Mutating a minibinder against a Pseudomonas type III secretion protein

The target is a type III secretion protein from Pseudomonas, possibly a single domain of it. Its binding site is largely helical, with some loops, and mixes nonpolar, polar and charged side chains.

Target sequence: MHSRGQSYARSGQERRGLTYLLMAYRICPDDIHILRSLIALFTQSGDGRRALNALDYLIGLEGEHPCHALLRSRALWVSGDHAGARECFSRHLLGPAPPRTSNP

Starting binder, 94 residues: SRERVYAFLLLAELAVTFVLLAFGEGLSPEERDRAILNFARNFGAHIPDPELRRQAEEFYIRVSRKLERMYEAGSSDEEIRDEAQREALEKIAQ

The predicted pose of the binder on its target:
Amino acid sequence: MHSRGQSYARSGQERRGLTYLLMAYRICPDDIHILRSLIALFTQSGDGRRALNALDYLIGLEGEHPCHALLRSRALWVSGDHAGARECFSRHLLGPAPPRTSNP
Amino acid sequence: SRERVYAFLLLAELAVTFVLLAFGEGLSPEERDRAILNFARNFGAHIPDPELRRQAEEFYIRVSRKLERMYEAGSSDEEIRDEAQREALEKIAQ
């Protein structure tokens, strides 16, 4: 289950969580939520390359979605491509002016 | 509904992702606030139901700001992820 994978995600437990999620992925390869958890775990463990691969697969399944830019920027950052991450972040997350707060 | 559950779980993961990225990049408070608001609006634009859209935008903004405070207070990445999940589950249970 996702919570067990997340519970074991720290340090050595990250490898155990990853194993459970990879097994879940093999059973349900089209489960968006399993893929999202895999992307998160790969970035937490510093493996931006695997996070990017999983993200590309996720995009192939669901098409374009605003969450993809944030996930990509983070994955690029942890993979060491800080310039790419900043470019992605600036283009997709800092682009338009913030919504005006007309009424609280 | 199933869409509601997925939306709040996803938004919690995205709030964590944002906070870890934004502080890793050294974004200013002004840049972080702009990114939070821009993302909430863009994500909400993909939600057809107006009430779920409003709740999703409000949730992402509130939780992202909470996680920023936790990061600044020295919370670990795991503590930040656990709190985001708790917020999502609480929102889903409403």

All structures and binding outcomes here are computational estimates, and none has been measured. Each candidate mutates the current lead, which is initially the starting binder.

Q: What happens with R34→Q in binder helix 2 and E78→N in helix 4?

A: Predicted affinity falls. Binder position 34 loses its faint contact with target L93 and L94, and N78 only grazes target Y8 and R10, whereas E78 rests against R10. The binder also shifts, losing contacts between helix 1 and target L70, R74 and W77. Neither mutation can be blamed alone.

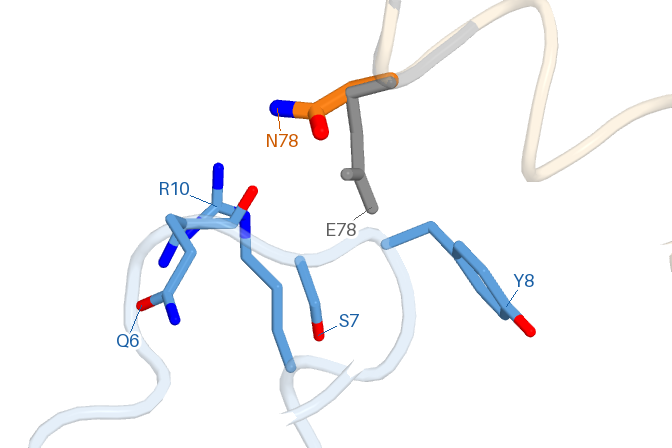
E78→N near target Y8 and R10, with the old binder overlaid on the new pose, the old side chain gray, the new one orange and target residues blue. In every panel, a dashed line is a polar contact in that particular model; the text goes by what most predictions agree on, which may be fewer bonds.

Q: How does L14→I, in helix 1, fare?

A: It ranks far lower. Binder L14 nestles against target C67, L70 and L71, but with isoleucine no reliable binding arrangement emerges. The two side chains are equal in size, so branching nearer the backbone may fit this nonpolar patch poorly.

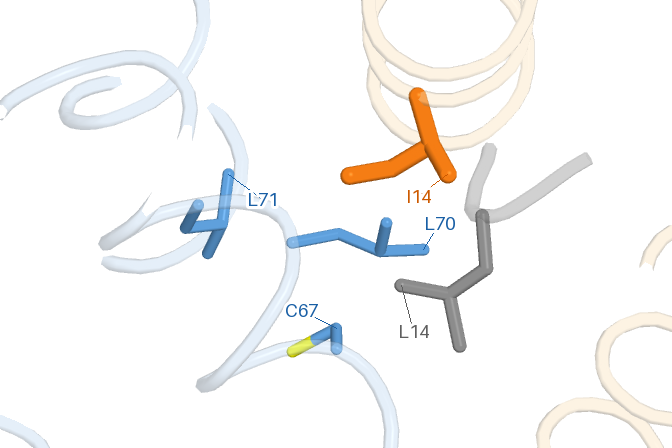
L14→I beside target C67, L70 and L71.

Q: What about an aromatic ring there, with L14→F?

A: This candidate comes out far behind in the prediction. Phenylalanine still meets target C67 and L70 but loses L71. Being hydrophobic is apparently not enough, and a flat ring may be unable to match leucine's fit.

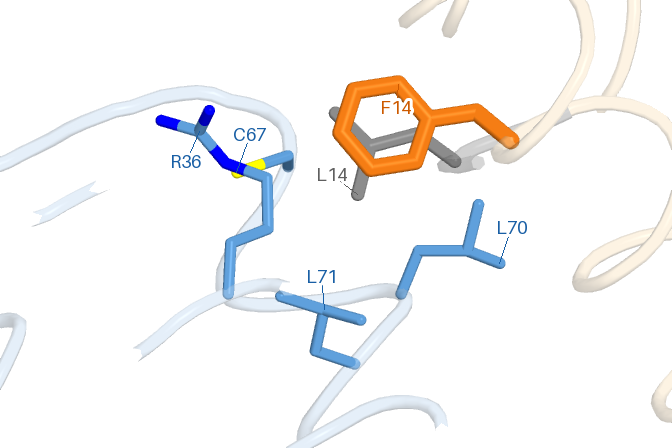
L14→F with target R36, C67, L70 and L71.

Q: What follows from L21→Y in helix 1 together with E78→K in helix 4?

A: The pair ranks lower. Binder L21 lies among target S73, R74, W77 and F89. Tyrosine keeps the two aromatic partners and hydrogen-bonds to the backbone of target A85, but leaves S73 and R74 as the binder moves. Binder K78 only brushes target R10. The larger ring may displace helix 1, though the two effects are not separated here.

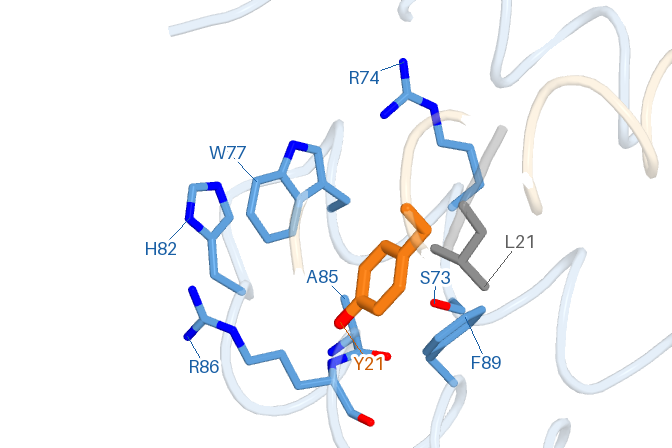
L21→Y among target S73, R74, W77, A85 and F89.

Q: How does shortening an acidic side chain in helix 1, E25→D, turn out?

A: It lowers predicted affinity. Binder E25 lies against target W77 and R86. Aspartate forms a salt bridge with R86 but no longer reaches W77, and in the shifted complex binder L21 loses target R74. Reach seems to matter more here than charge pairing.

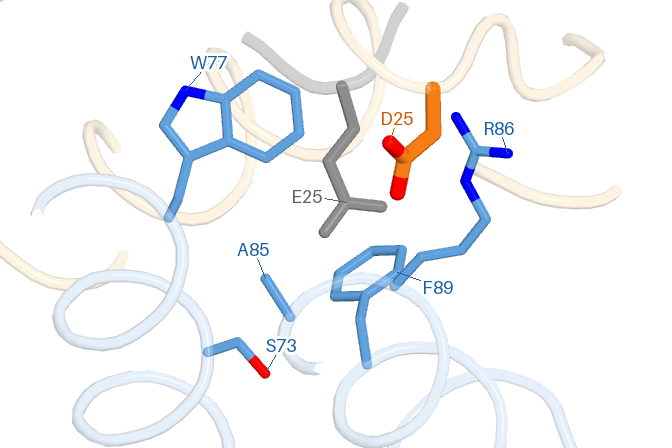
E25→D near target W77, R86 and F89.

Q: Where does a candidate with L10→W in helix 1 and N42→D in helix 2 land?

A: It comes out ahead in the prediction and becomes the current lead, carrying both mutations forward. Tryptophan keeps leucine's contact with target R36 and adds L71. Binder D42 settles against target P66 and hydrogen-bonds to H92, both of which asparagine only skims. The binder shifts, gaining contacts with target L93 and losing some with F89, while its L14 leaves target L71. Either mutation, or both, could supply the gain.

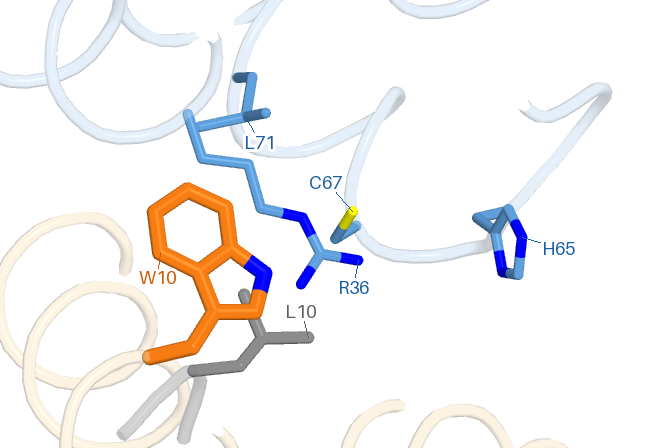
L10→W with target R36, H65, C67 and L71.

Q: What does W10→Y do at the same helix 1 position?

A: Predicted affinity rises, and the current lead now carries Y10 and D42. Tyrosine stays on target R36 and touches C67 in place of L71. The binder moves again, giving up a few contacts, but its L14 regains target L71 and its F18 and A35 regain target F89. The smaller ring plausibly leaves room for these residues to seat themselves.

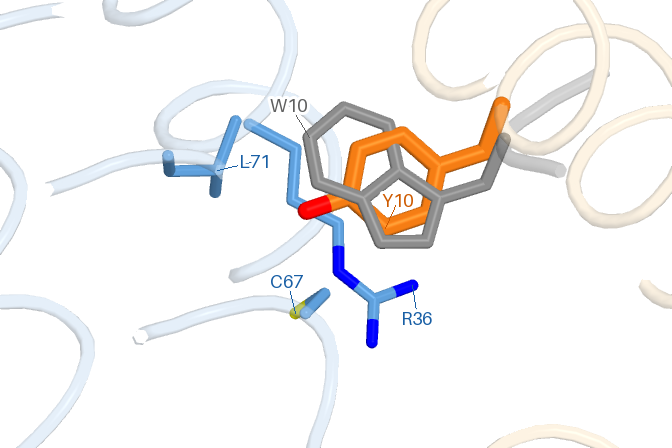
W10→Y beside target R36, C67 and L71.

Q: How does E25→M, in helix 1, compare?

A: It ranks higher, so M25 joins Y10 and D42 in the current lead. Methionine keeps the contacts that glutamate now has with target W77, R86 and F89, and a backbone hydrogen bond to R86 appears. Binder F39 also trades target P66 for L93. A long, nonpolar side chain probably suits the two aromatic rings, which also fits the setback with short, charged aspartate.

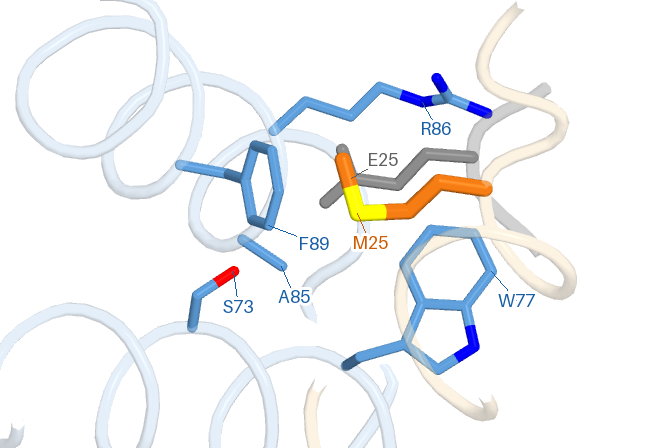
E25→M among target W77, R86 and F89.

Q: What is the effect of reversing a charge in helix 4 with E78→K alone?

A: The ranking is about the same, and the lead stays. Binder E78 forms a salt bridge with target R10 but also sits near the negative target E14. Lysine scarcely reaches R10, so losing an attraction and a repulsion may cancel out. This hints that L21→Y caused the earlier pair's decline, although that was on a different lead.

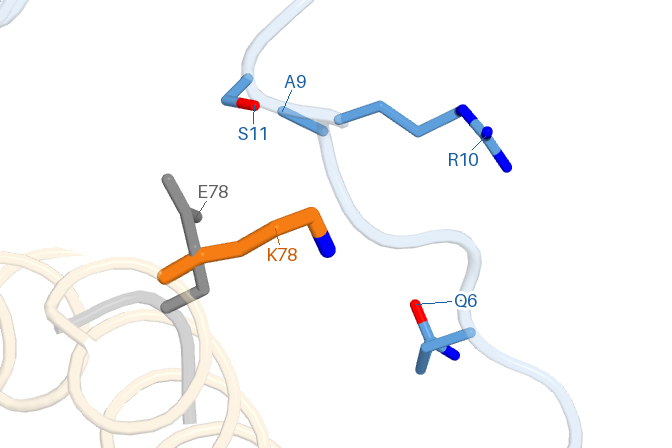
E78→K near target Q6, A9, R10 and S11.

Q: What comes of L21→A in helix 1 plus L37→P in helix 2?

A: Predicted affinity falls sharply. Alanine retains target R74 and F89 but loses S73 and W77, and the binder shifts, taking its L14 off target L71. Binder position 37 has no lasting target contact either way, but proline tends to disrupt helices. Lost packing and a disturbed fold are both plausible causes.

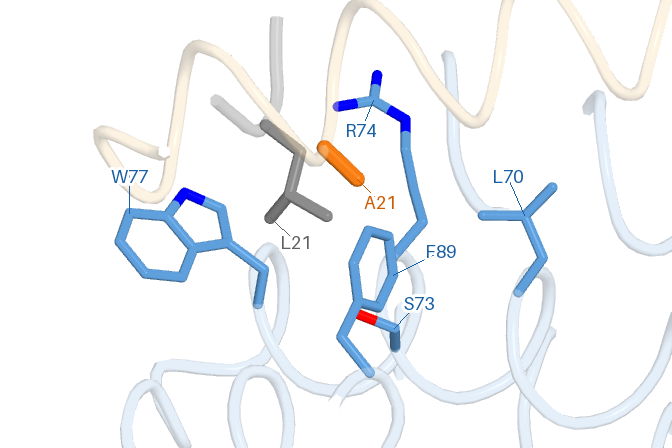
L21→A with target S73, R74, W77 and F89.

Q: How do L14→M in helix 1 and F39→Y in helix 2 perform together?

A: They come out behind in the prediction. Methionine holds target L70 and L71 but loses C67, while binder Y39 keeps phenylalanine's partners, target C67, L70 and L93. Binder F43 and H46 also part from target H65 and P66, respectively. Earlier results make position 14 a suspect, but tyrosine's hydroxyl could also be costly in these nonpolar surroundings.

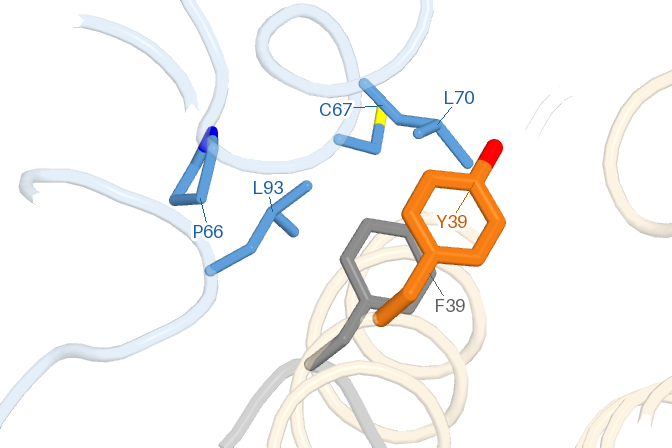
F39→Y beside target P66, C67, L70 and L93.

Q: What does removing a charge in helix 1 with E13→Q do?

A: Predicted affinity is essentially unchanged, and the mutation is not kept. Binder E13 only grazes target A40 and Q44, whereas glutamine rests on A40 and hydrogen-bonds to the backbone of target R36. The added contacts do not explain the level result.

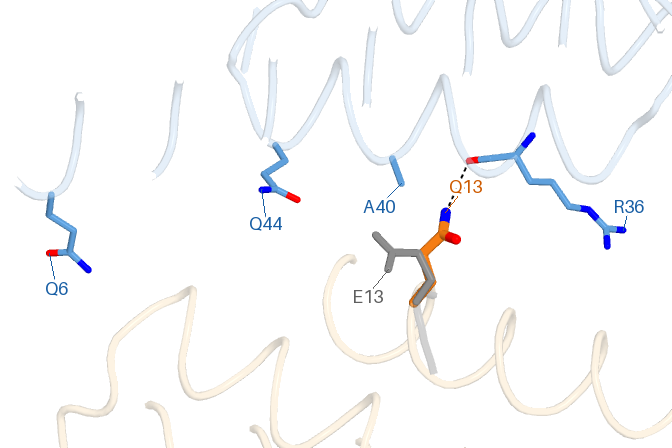
E13→Q near target R36, A40 and Q44.

Q: And introducing a charge in helix 1 with L14→R?

A: The candidate ranks far lower. Arginine touches target L70 and L71 but loses C67, and binder F43 and H46 lose their contacts with target H65 and P66. Burying a charge on this patch is probably expensive, and arginine, like the other replacements, lacks leucine's shape.

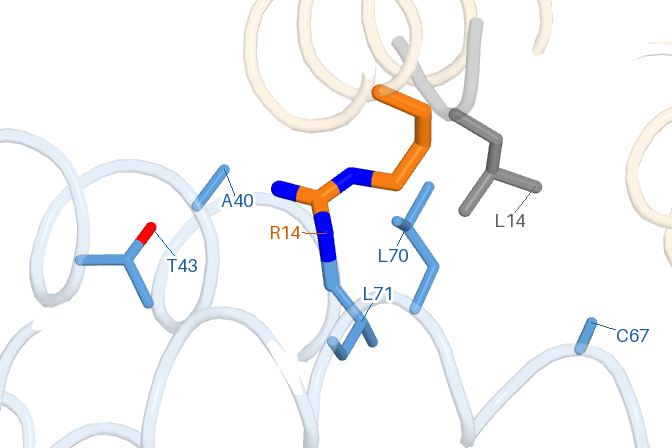
L14→R with target C67, L70 and L71.

Q: How does the design respond to R54→M in helix 3?

A: It comes out about level in the prediction, so the lead keeps R54. Neither side chain makes sustained contact with the target, which is probably why the swap matters little.

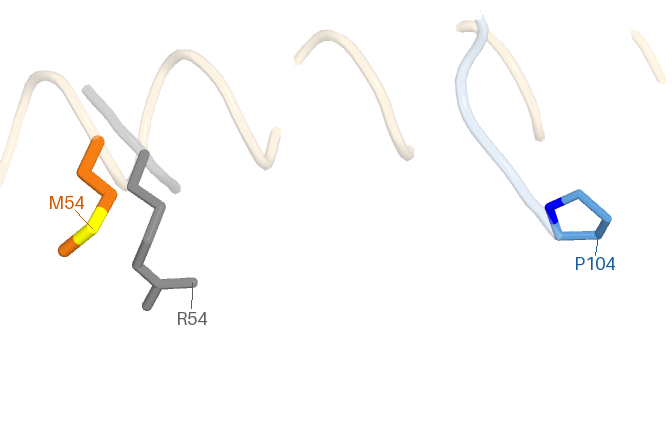
R54→M shown with target P104.

Q: What results from E13→D in helix 1?

A: The ranking hardly moves, and the lead is unchanged. The shorter acid keeps a faint contact with target A40 and loses the one with Q44. Together with the glutamine result, this suggests that binder position 13 contributes little.

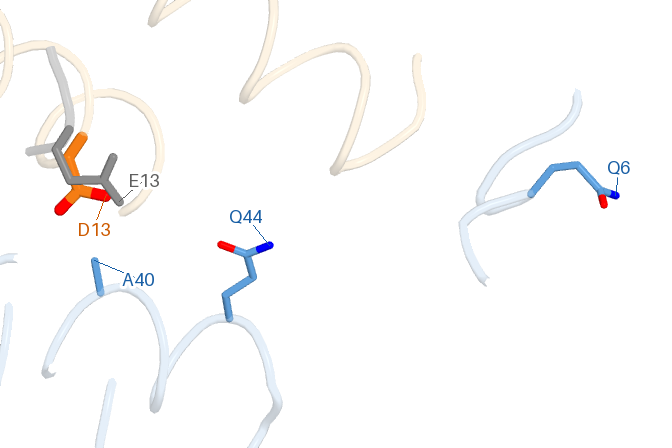
E13→D near target Q6, A40 and Q44.

Q: Where does R34→N, in helix 2, rank?

A: It ranks about even with the current lead and is not adopted. In this lead, binder R34 lies against target L94 and hydrogen-bonds to the backbone of L94 and G95. Asparagine merely brushes target L93 and L94. Those bonds to a loop may be worth little because water can replace them.

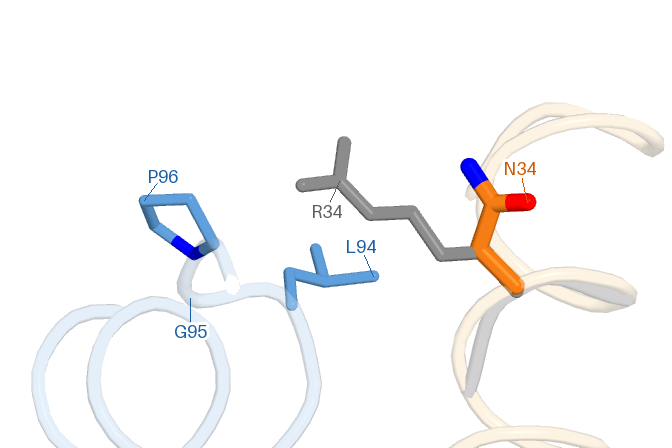
R34→N beside target L94, G95 and P96.

Q: What about E31→Q, a turn earlier in helix 2?

A: Predicted affinity holds roughly steady, and E31 stays. Glutamate rests against target L94, while glutamine hardly meets it. This stretch of target loop again appears to contribute little.

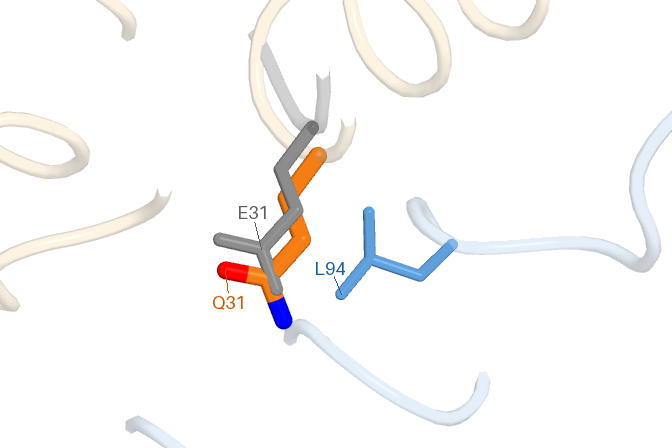
E31→Q next to target L94.

Q: How does T17→F in helix 1 fare alongside L37→N in helix 2?

A: The pair ranks lower. Binder T17 sits against target L70 and R74, and phenylalanine adds A40, T43 and L71. However, binder R34 and N38 lose hydrogen bonds to the target backbone, and binder F39 loses target C67. Position 37 of the binder remains without steady target contact. The ring may crowd the interface, or asparagine may weaken helix 2, and this candidate cannot distinguish the two.

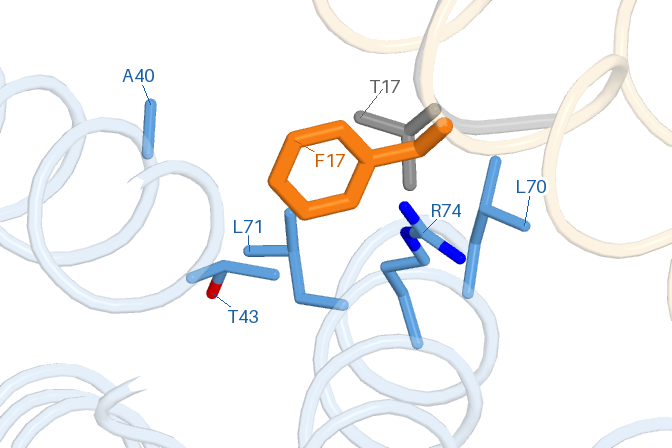
T17→F among target A40, T43, L70, L71 and R74.

The best design carries L10→Y, E25→M and N42→D. It comes out far ahead of the starting binder in the prediction, and its interface is modelled with confidence.

Final sequence: SRERVYAFLYLAELAVTFVLLAFGMGLSPEERDRAILNFARDFGAHIPDPELRRQAEEFYIRVSRKLERMYEAGSSDEEIRDEAQREALEKIAQ

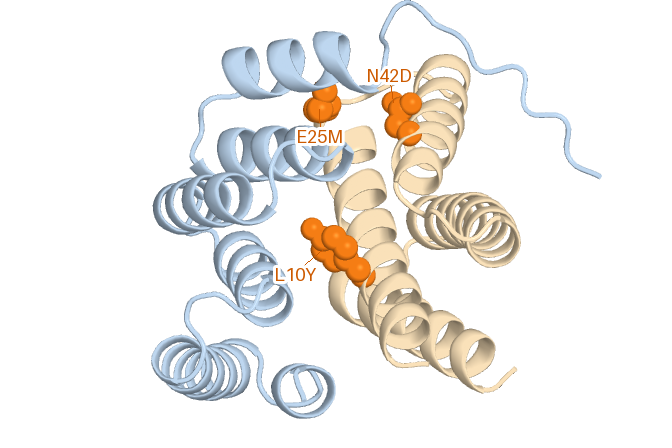
The final complex, with the target pale blue, the binder pale orange and side chains that differ from the start as orange spheres.

The predictions favor a closely fitted, mostly nonpolar face on binder helix 1. Leucine at position 14, against target C67, L70 and L71, is the clearest preference. Tyrosine is favored over tryptophan at position 10, beside target R36 and C67, and methionine over an acid at position 25, against target W77, R86 and F89. Binder T17 and L21 are worth keeping, although their replacements appear only in paired mutations. Binder F18 and F39 add aromatic contact around target L70, and D42 meets target P66, with its own contribution unresolved.

The predictions disfavor reshaping or charging binder position 14 and shortening the acid at position 25. With less certainty, they also argue against bulky rings at positions 17 and 21, alanine at 21 and proline within helix 2. The single mutations tried at binder positions 13, 31, 34, 54 and 78 change little, so predicted affinity appears to depend more on the fit of the central side chains than on polar contacts at the edges.